Q: What is the target?

A: Small ribosomal subunit protein bS6 from Natranaerobiales, possibly just one domain of it. The binder is a nanobody.

Q: The target sequence is: MRAYEVVYVLTPDLEEEQVEEKHNEFKSVIERYGGAPGEIDVWGKRRLAYEIDDYQEGIYALRKFQGENQVLTELERSLKMDESILRYLIARDEDA

The starting nanobody is: DVQLVESGGGLVQPGGSLRLSCAYSGSNIFVDSVDWYRQAPGKERELVAGIKIGTVLEADSTNYADSVKGRFTISRDSAKNTVYLQMNSLKPEDTAVYYCNARIISPAGIVDYWGQGTQVTVSS

Predicted starting complex, target first:
Amino acid sequence: MRAYEVVYVLTPDLEEEQVEEKHNEFKSVIERYGGAPGEIDVWGKRRLAYEIDDYQEGIYALRKFQGENQVLTELERSLKMDESILRYLIARDEDA
Amino acid sequence: DVQLVESGGGLVQPGGSLRLSCAYSGSNIFVDSVDWYRQAPGKERELVAGIKIGTVLEADSTNYADSVKGRFTISRDSAKNTVYLQMNSLKPEDTAVYYCNARIISPAGIVDYWGQGTQVTVSS
Repeated sequence: MRAYEVVYVLTPDLEEEQVEEKHNEFKSVIERYGGAPGEIDVWGKRRLAYEIDDYQEGIYALRKFQGENQVLTELERSLKMDESILRYLIARDEDA
Repeated sequence: DVQLVESGGGLVQPGGSLRLSCAYSGSNIFVDSVDWYRQAPGKERELVAGIKIGTVLEADSTNYADSVKGRFTISRDSAKNTVYLQMNSLKPEDTAVYYCNARIISPAGIVDYWGQGTQVTVSS
């Protein structure tokens, strides 16, 4: 399995419980498709350089994980389809 | 702390070629897109070429200004954290300072960063 990082930005109007629910939801996607979710680093609420969908800030988190290509595909699909996700990127973790 | 560094500029004869590099670095950074802009003396800064970094589901997406289509090619090397602008069939009107502009996700949020620029001069 290869090491990856995902950064995602949630809409700022989610309550703390809803935010935690989203973190667990994406963790479960990784597990479901045979990946290994790792440490999550919650960056918190930050401004956006440009307004995205009428928001000027978002809630940021970075999660490390391991997996094969199917995990990447399904995680990206889940993030792309989720209306509370303003932006996301998945990158290979070269430091792992 | 994000750094963007352009290199590869210089003096070249008409019809010649140059390859510009935009190297980016920083802790916990994720590059969303990189654009090349240029600014000639007395003119406004203009978009030359851009690349949206691809995903597992989608390939890299590129776009070009009409004035450079067929002559310039933007590309990247993810292993080196570098975006390139290959400039062929250069003309005097391509003379400008070239800047890279990157949209980056980091602990600072989503922020657009600019390099300091690299001079390209096309003259005989």

Where is the site?

A: It spans target strands bearing Val7, Trp43, Tyr60 and Arg87, a loop around Tyr50, and a helix carrying Glu76 and Lys80. Numbering is sequential along each chain, with no antibody scheme. All structures and outcomes here are computed predictions and may not reflect real binding.

Q: The first trial mutates the binder's CDR2. Predicted gain, loss or no change from E58S?

A: No real change. Glu58 forms a salt bridge with target Lys80, whereas serine only grazes target Glu76. The bridge appears dispensable, but the starting design remains the current lead.

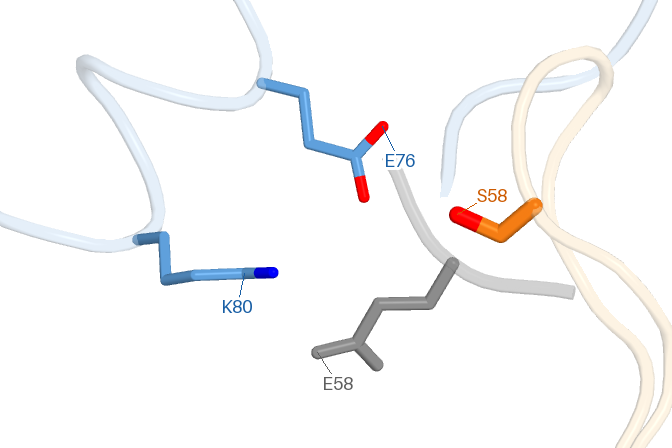
E58S near target Glu76 and Lys80, with the old side chain gray, the new one orange and target residues blue. Here and below, any dashes link polar atoms that lie close in one sampled model; only those that persist from model to model count as bonds in the text.

Q: Is L57F, next door, predicted to enhance affinity, reduce it or be neutral?

A: Reduce it, so it is dropped. Leu57 packs against target Thr73 and Glu76, and its backbone hydrogen-bonds to Glu76. Phenylalanine instead lies against target Asn69, Leu72 and Thr73. The rigid ring may fit this stretch of helix poorly.

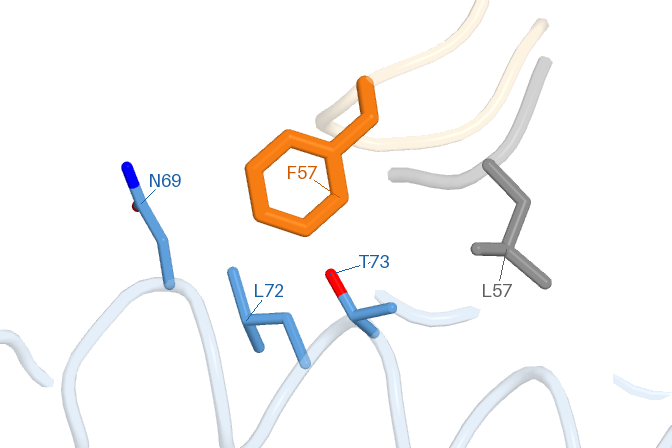
L57F with target Asn69, Leu72 and Thr73, the old binder overlaid on the new pose.

Q: With R103F and P107R in CDR3, is the binder expected to hold on as well as before?

A: Yes, and even better, making this the current lead. Phe103 keeps the packing on target Tyr50 while removing a positive charge near target Arg87. Arg107 retains proline's packing on target Trp43 and backbone hydrogen bond to Arg46, and adds a salt bridge with Asp41. Binder Asn28 also gains contact with target Leu62. Both mutations make electrostatic sense, but this trial cannot separate them.

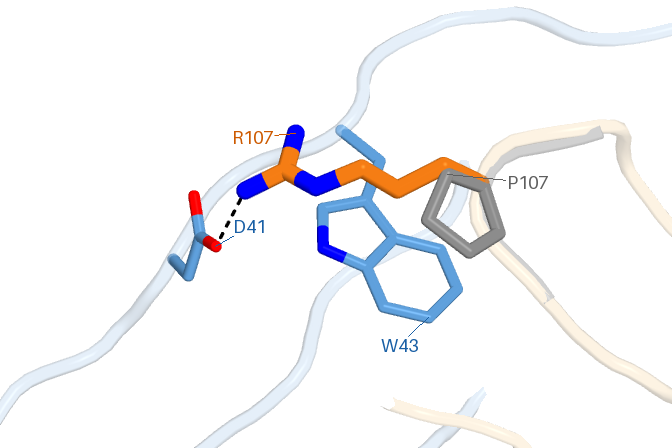
P107R with target Asp41 and Trp43.

Q: Is S106A, also in CDR3, bad news for predicted binding?

A: Yes, it is bad news, and serine stays. Ser106 brushes target Trp43 and Tyr60, and alanine brushes only Trp43. Such light contacts hardly explain the loss; the hydroxyl may help shape the loop.

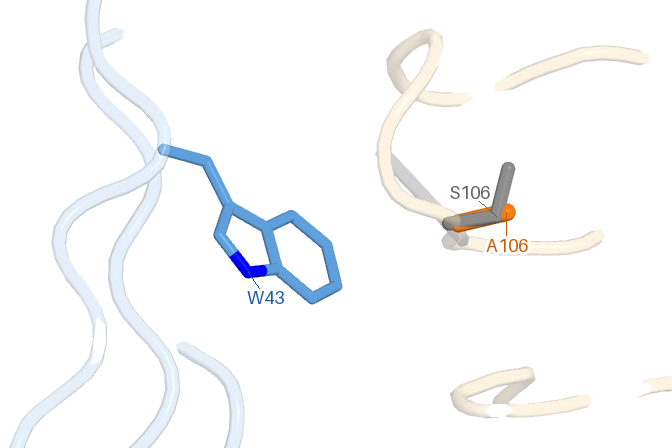
S106A beside target Trp43.

Q: What is the predicted effect of G109S in that loop?

A: Negative, and strongly so. Gly109 sits lightly against target Arg46, Arg47 and Tyr60, but with serine no reliable binding pose emerges. Glycine is kept. There may be no room for a side chain, or the loop may need backbone angles that glycine adopts most easily.

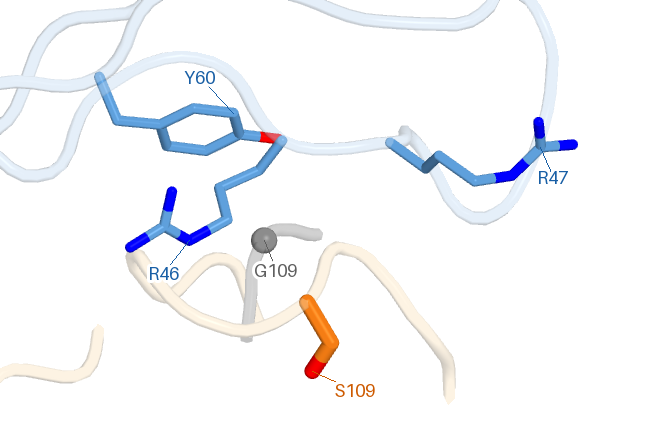
G109S with target Arg46, Arg47 and Tyr60, the variant overlaid on the earlier design's pose.

Q: How does N28Y in CDR1, together with L57F, compare with the current lead in predicted affinity?

A: It falls short, and neither is kept. Tyr28 rests on target Leu62, as asparagine does. Phe57 again gives up the contacts with target Glu76, packing only on Thr73. Its earlier loss makes it the likelier cause, though tyrosine's own effect is unknown.

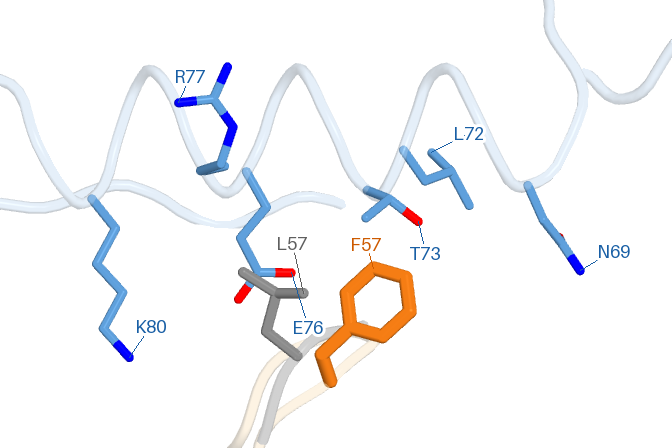
L57F with target Asn69, Leu72, Thr73, Glu76, Arg77 and Lys80.

Q: Predicted gain, loss or no change from V56R in CDR2?

A: Essentially no change, so valine stays. Arginine keeps the packing on target Leu72 and the backbone hydrogen bond to Glu76, but loses Thr73. Elsewhere, binder Asp32 and Lys52 gain contacts while Asn28 and Ile110 lose some. A backbone bond needs no particular side chain, which may explain the tolerance.

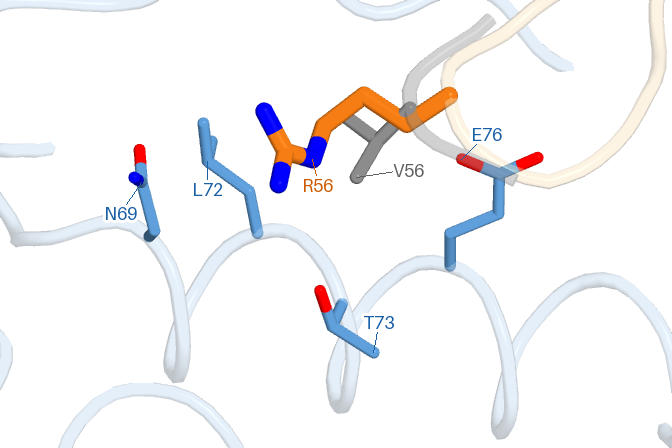
V56R with target Asn69, Leu72, Thr73 and Glu76.

Q: How would the predictions categorise L57N: affinity-enhancing, reducing or neutral?

A: Neutral, and it is not adopted. Asparagine preserves leucine's packing and backbone bond to target Glu76 and adds a further hydrogen bond there. Neighbouring contacts shift too, without net benefit. Position 57 apparently need not be hydrophobic.

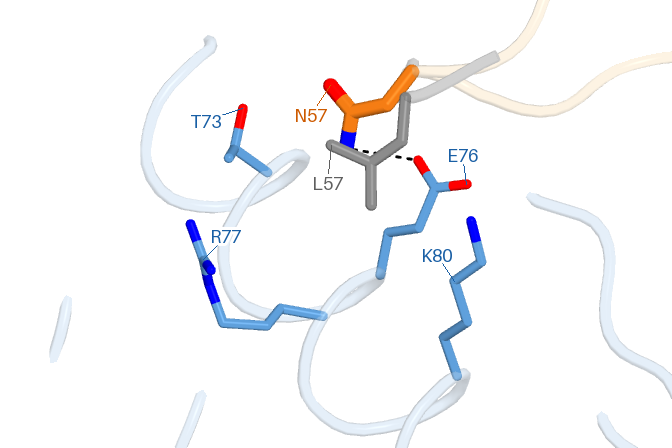
L57N with target Thr73, Glu76, Arg77 and Lys80.

Q: Does the I53A variant, in CDR2, keep its predicted grip on the target?

A: Yes, and improves it, becoming the current lead. Ile53 has no consistent target contact, and alanine just grazes target Arg87 and Leu89. Around it, binder Asp32 and Lys52 engage target Tyr50 and binder Thr55 meets target Tyr88, while some packing on target Thr73 and Arg87 is lost. Less bulk may let the loop settle better, although similar contacts appear in neutral trials and cannot fully explain the gain.

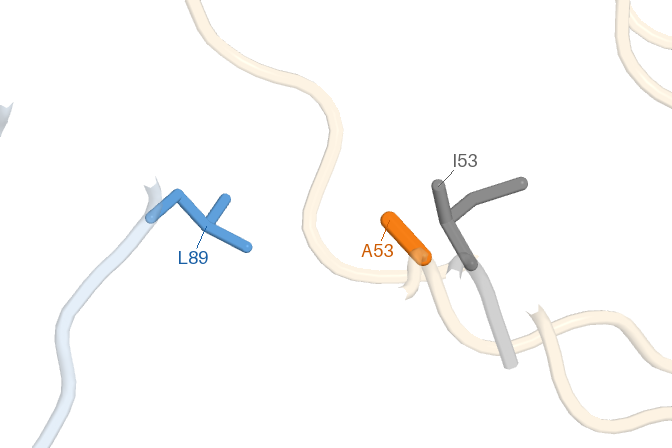
I53A near target Leu89.

Q: Are F30N in CDR1 and A108Y in CDR3 together bad news in the predictions?

A: Yes, very bad, and both are discarded. Phe30 covers a largely hydrophobic patch made of target Glu5, Val7, Leu62, Leu89 and Ala91, which the smaller, polar asparagine scarcely reaches. Tyr108, like alanine, only skims target Arg46 and Arg47, and binder Arg107 loses its salt bridge with target Asp41. Uncovering the patch is the likeliest cause, but neither mutation is tested alone.

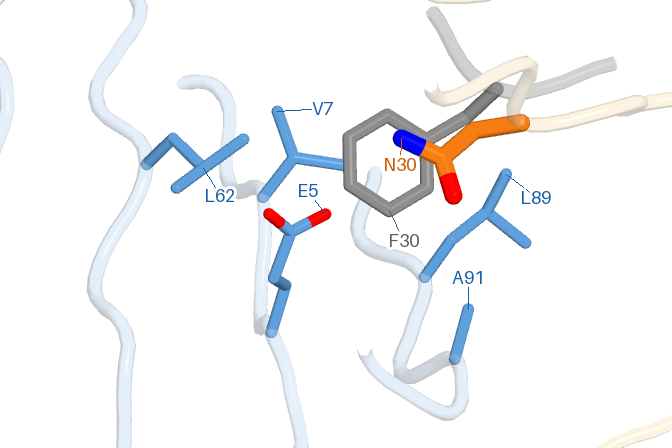
F30N with target Glu5, Val7, Leu62, Leu89 and Ala91.

Q: What is the predicted effect of T55V in CDR2 plus G109R, in brief?

A: Strongly negative, so the current lead stands. No trustworthy pose is found. Thr55 hydrogen-bonds to target Glu76 and packs on it and Tyr88; valine is similar in shape but lacks the hydroxyl. Arginine would put bulk and positive charge beside target Arg46 and Arg47. Since even serine is so costly at 109, G109R could account for everything.

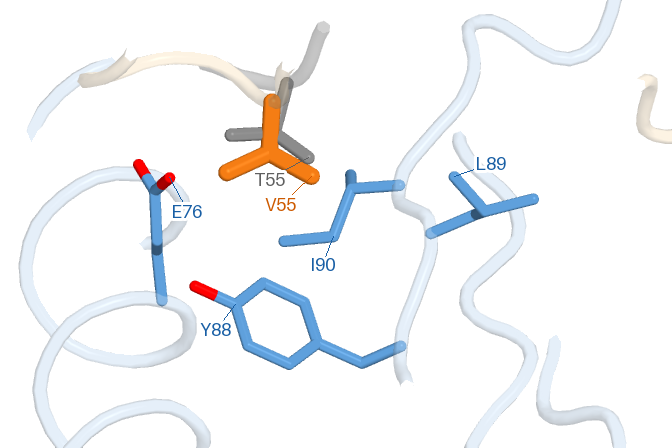
T55V with target Glu76, Tyr88, Leu89 and Ile90.

Q: How does I110L, in CDR3, compare with the current lead in predicted affinity?

A: It outperforms it and takes its place. Both residues make backbone-to-backbone hydrogen bonds with target Arg47 and Ala49, another backbone bond to Tyr60, and pack on Leu48, Tyr50 and Tyr60. The unchanged contacts do not explain the gain. Leucine branches farther from the backbone and may fit this hydrophobic niche more comfortably.

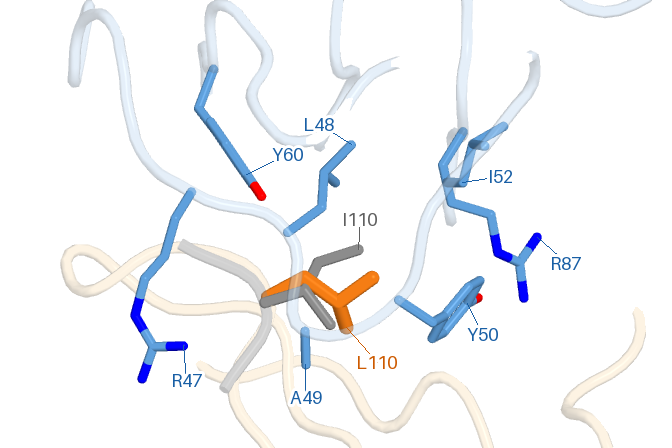
I110L with target Arg47, Leu48, Ala49, Tyr50, Ile52, Tyr60 and Arg87.

Q: Predicted gain, loss or no change from I105K in the same loop?

A: A large loss, so isoleucine stays. Ile105 packs on target Val7 and Tyr60, whereas the lysine variant has no dependable pose. Burying a charge against that nonpolar surface is probably too costly.

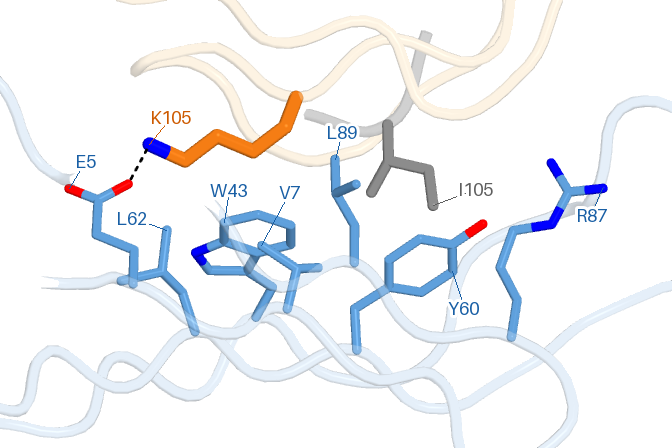
I105K with target Glu5, Val7, Trp43, Tyr60, Leu62, Arg87 and Leu89.

Q: Is R107P with A108R predicted to enhance affinity, reduce it or be neutral?

A: Neutral, and the pair is not adopted. Restoring proline removes the salt bridge with target Asp41 but keeps the Trp43 packing and the backbone bond to Arg46. Arg108, like alanine, merely brushes target Arg46, and binder Ala53 gains a backbone bond to target Arg87. The bridge looks optional, unless these changes compensate for it.

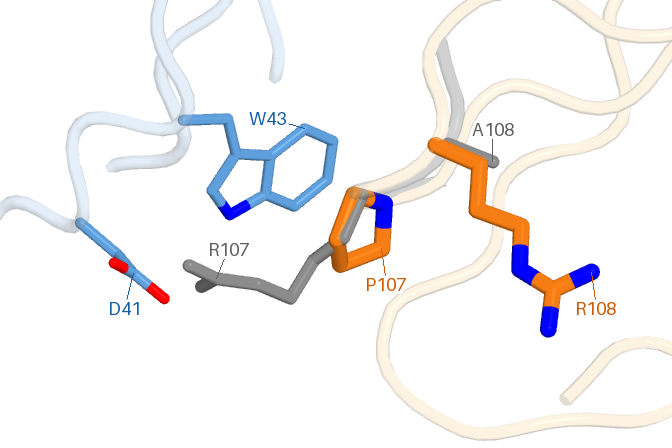
R107P and A108R with target Asp41 and Trp43.

Q: With L57V and R107P, is the binder expected to hold on as well as the current lead?

A: Yes, about as well, so the lead is unchanged. Val57 still packs on target Glu76 but loses Thr73 and the backbone bond, suggesting that losing this bond alone does not explain phenylalanine's penalty. Pro107 again gives up the bridge to target Asp41, and Ala53 again bonds to target Arg87. This hints that R103F supplies most of the earlier joint gain, though it is never tested alone.

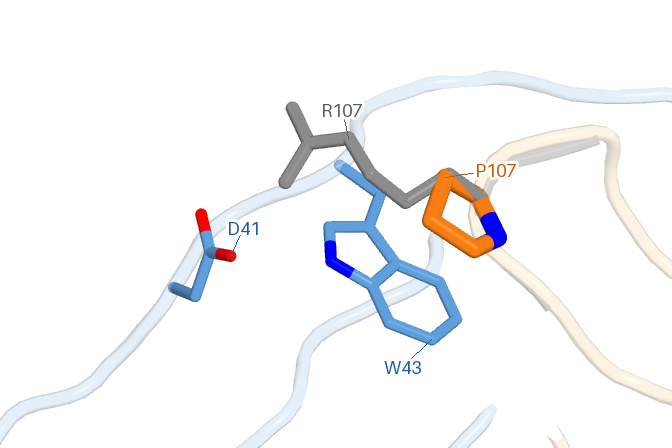
R107P with target Asp41 and Trp43.

Q: Is N28K with L57M bad news for predicted binding?

A: Neither good nor bad, and neither mutation is kept. Asn28 only grazes target Glu5, Trp43 and Leu62. Lysine forms a salt bridge with Glu5 but also approaches the like-charged target Lys64, so the effects may cancel. Met57 keeps leucine's contacts with target Glu76 and loses Thr73.

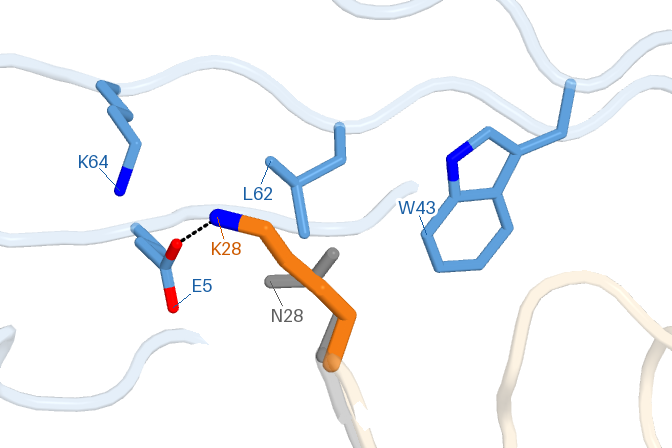
N28K with target Glu5, Trp43, Leu62 and Lys64.

Q: Which design is best overall?

A: The one carrying I53A, R103F, P107R and I110L. It is predicted to bind far better than the start, with a confidently modelled interface.

Its sequence is: DVQLVESGGGLVQPGGSLRLSCAYSGSNIFVDSVDWYRQAPGKERELVAGIKAGTVLEADSTNYADSVKGRFTISRDSAKNTVYLQMNSLKPEDTAVYYCNAFIISRAGLVDYWGQGTQVTVSS

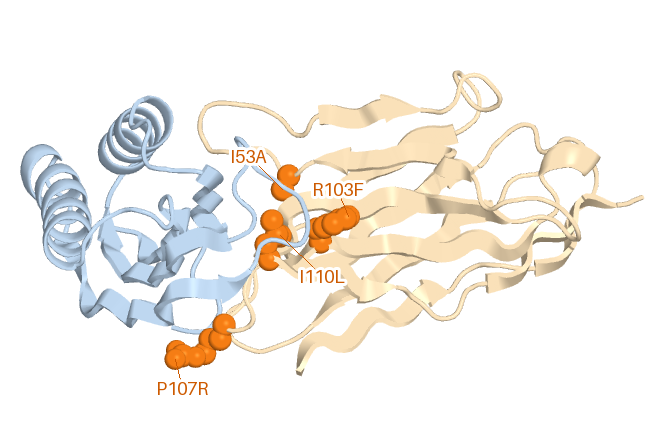
The final complex, target pale blue and binder pale orange, with side chains that differ from the start as orange spheres.

Q: What does this target want from a binder?

A: The predictions favor hydrophobic side chains on its strands and adjoining loop: binder Phe30 over target Val7, Leu62 and Leu89, Ile105 against Val7 and Tyr60, and Leu110 among Leu48, Tyr50 and Tyr60, anchored by backbone hydrogen bonds. Binder Phe103 on target Tyr50 probably suits better than a positive charge near Arg87, which pairs with binder Asp32. They also favor glycine at binder position 109, serine at 106 and a small residue at 53.

Binder residues 55 to 57 hold the helix around target Glu76, with some freedom of side chain at 56 and 57. Salt bridges from positions 28, 58 and 107 show no clear predicted benefit. The changes to avoid are a side chain at 109, lysine at 105, phenylalanine at 57 and, probably, a small polar residue at 30.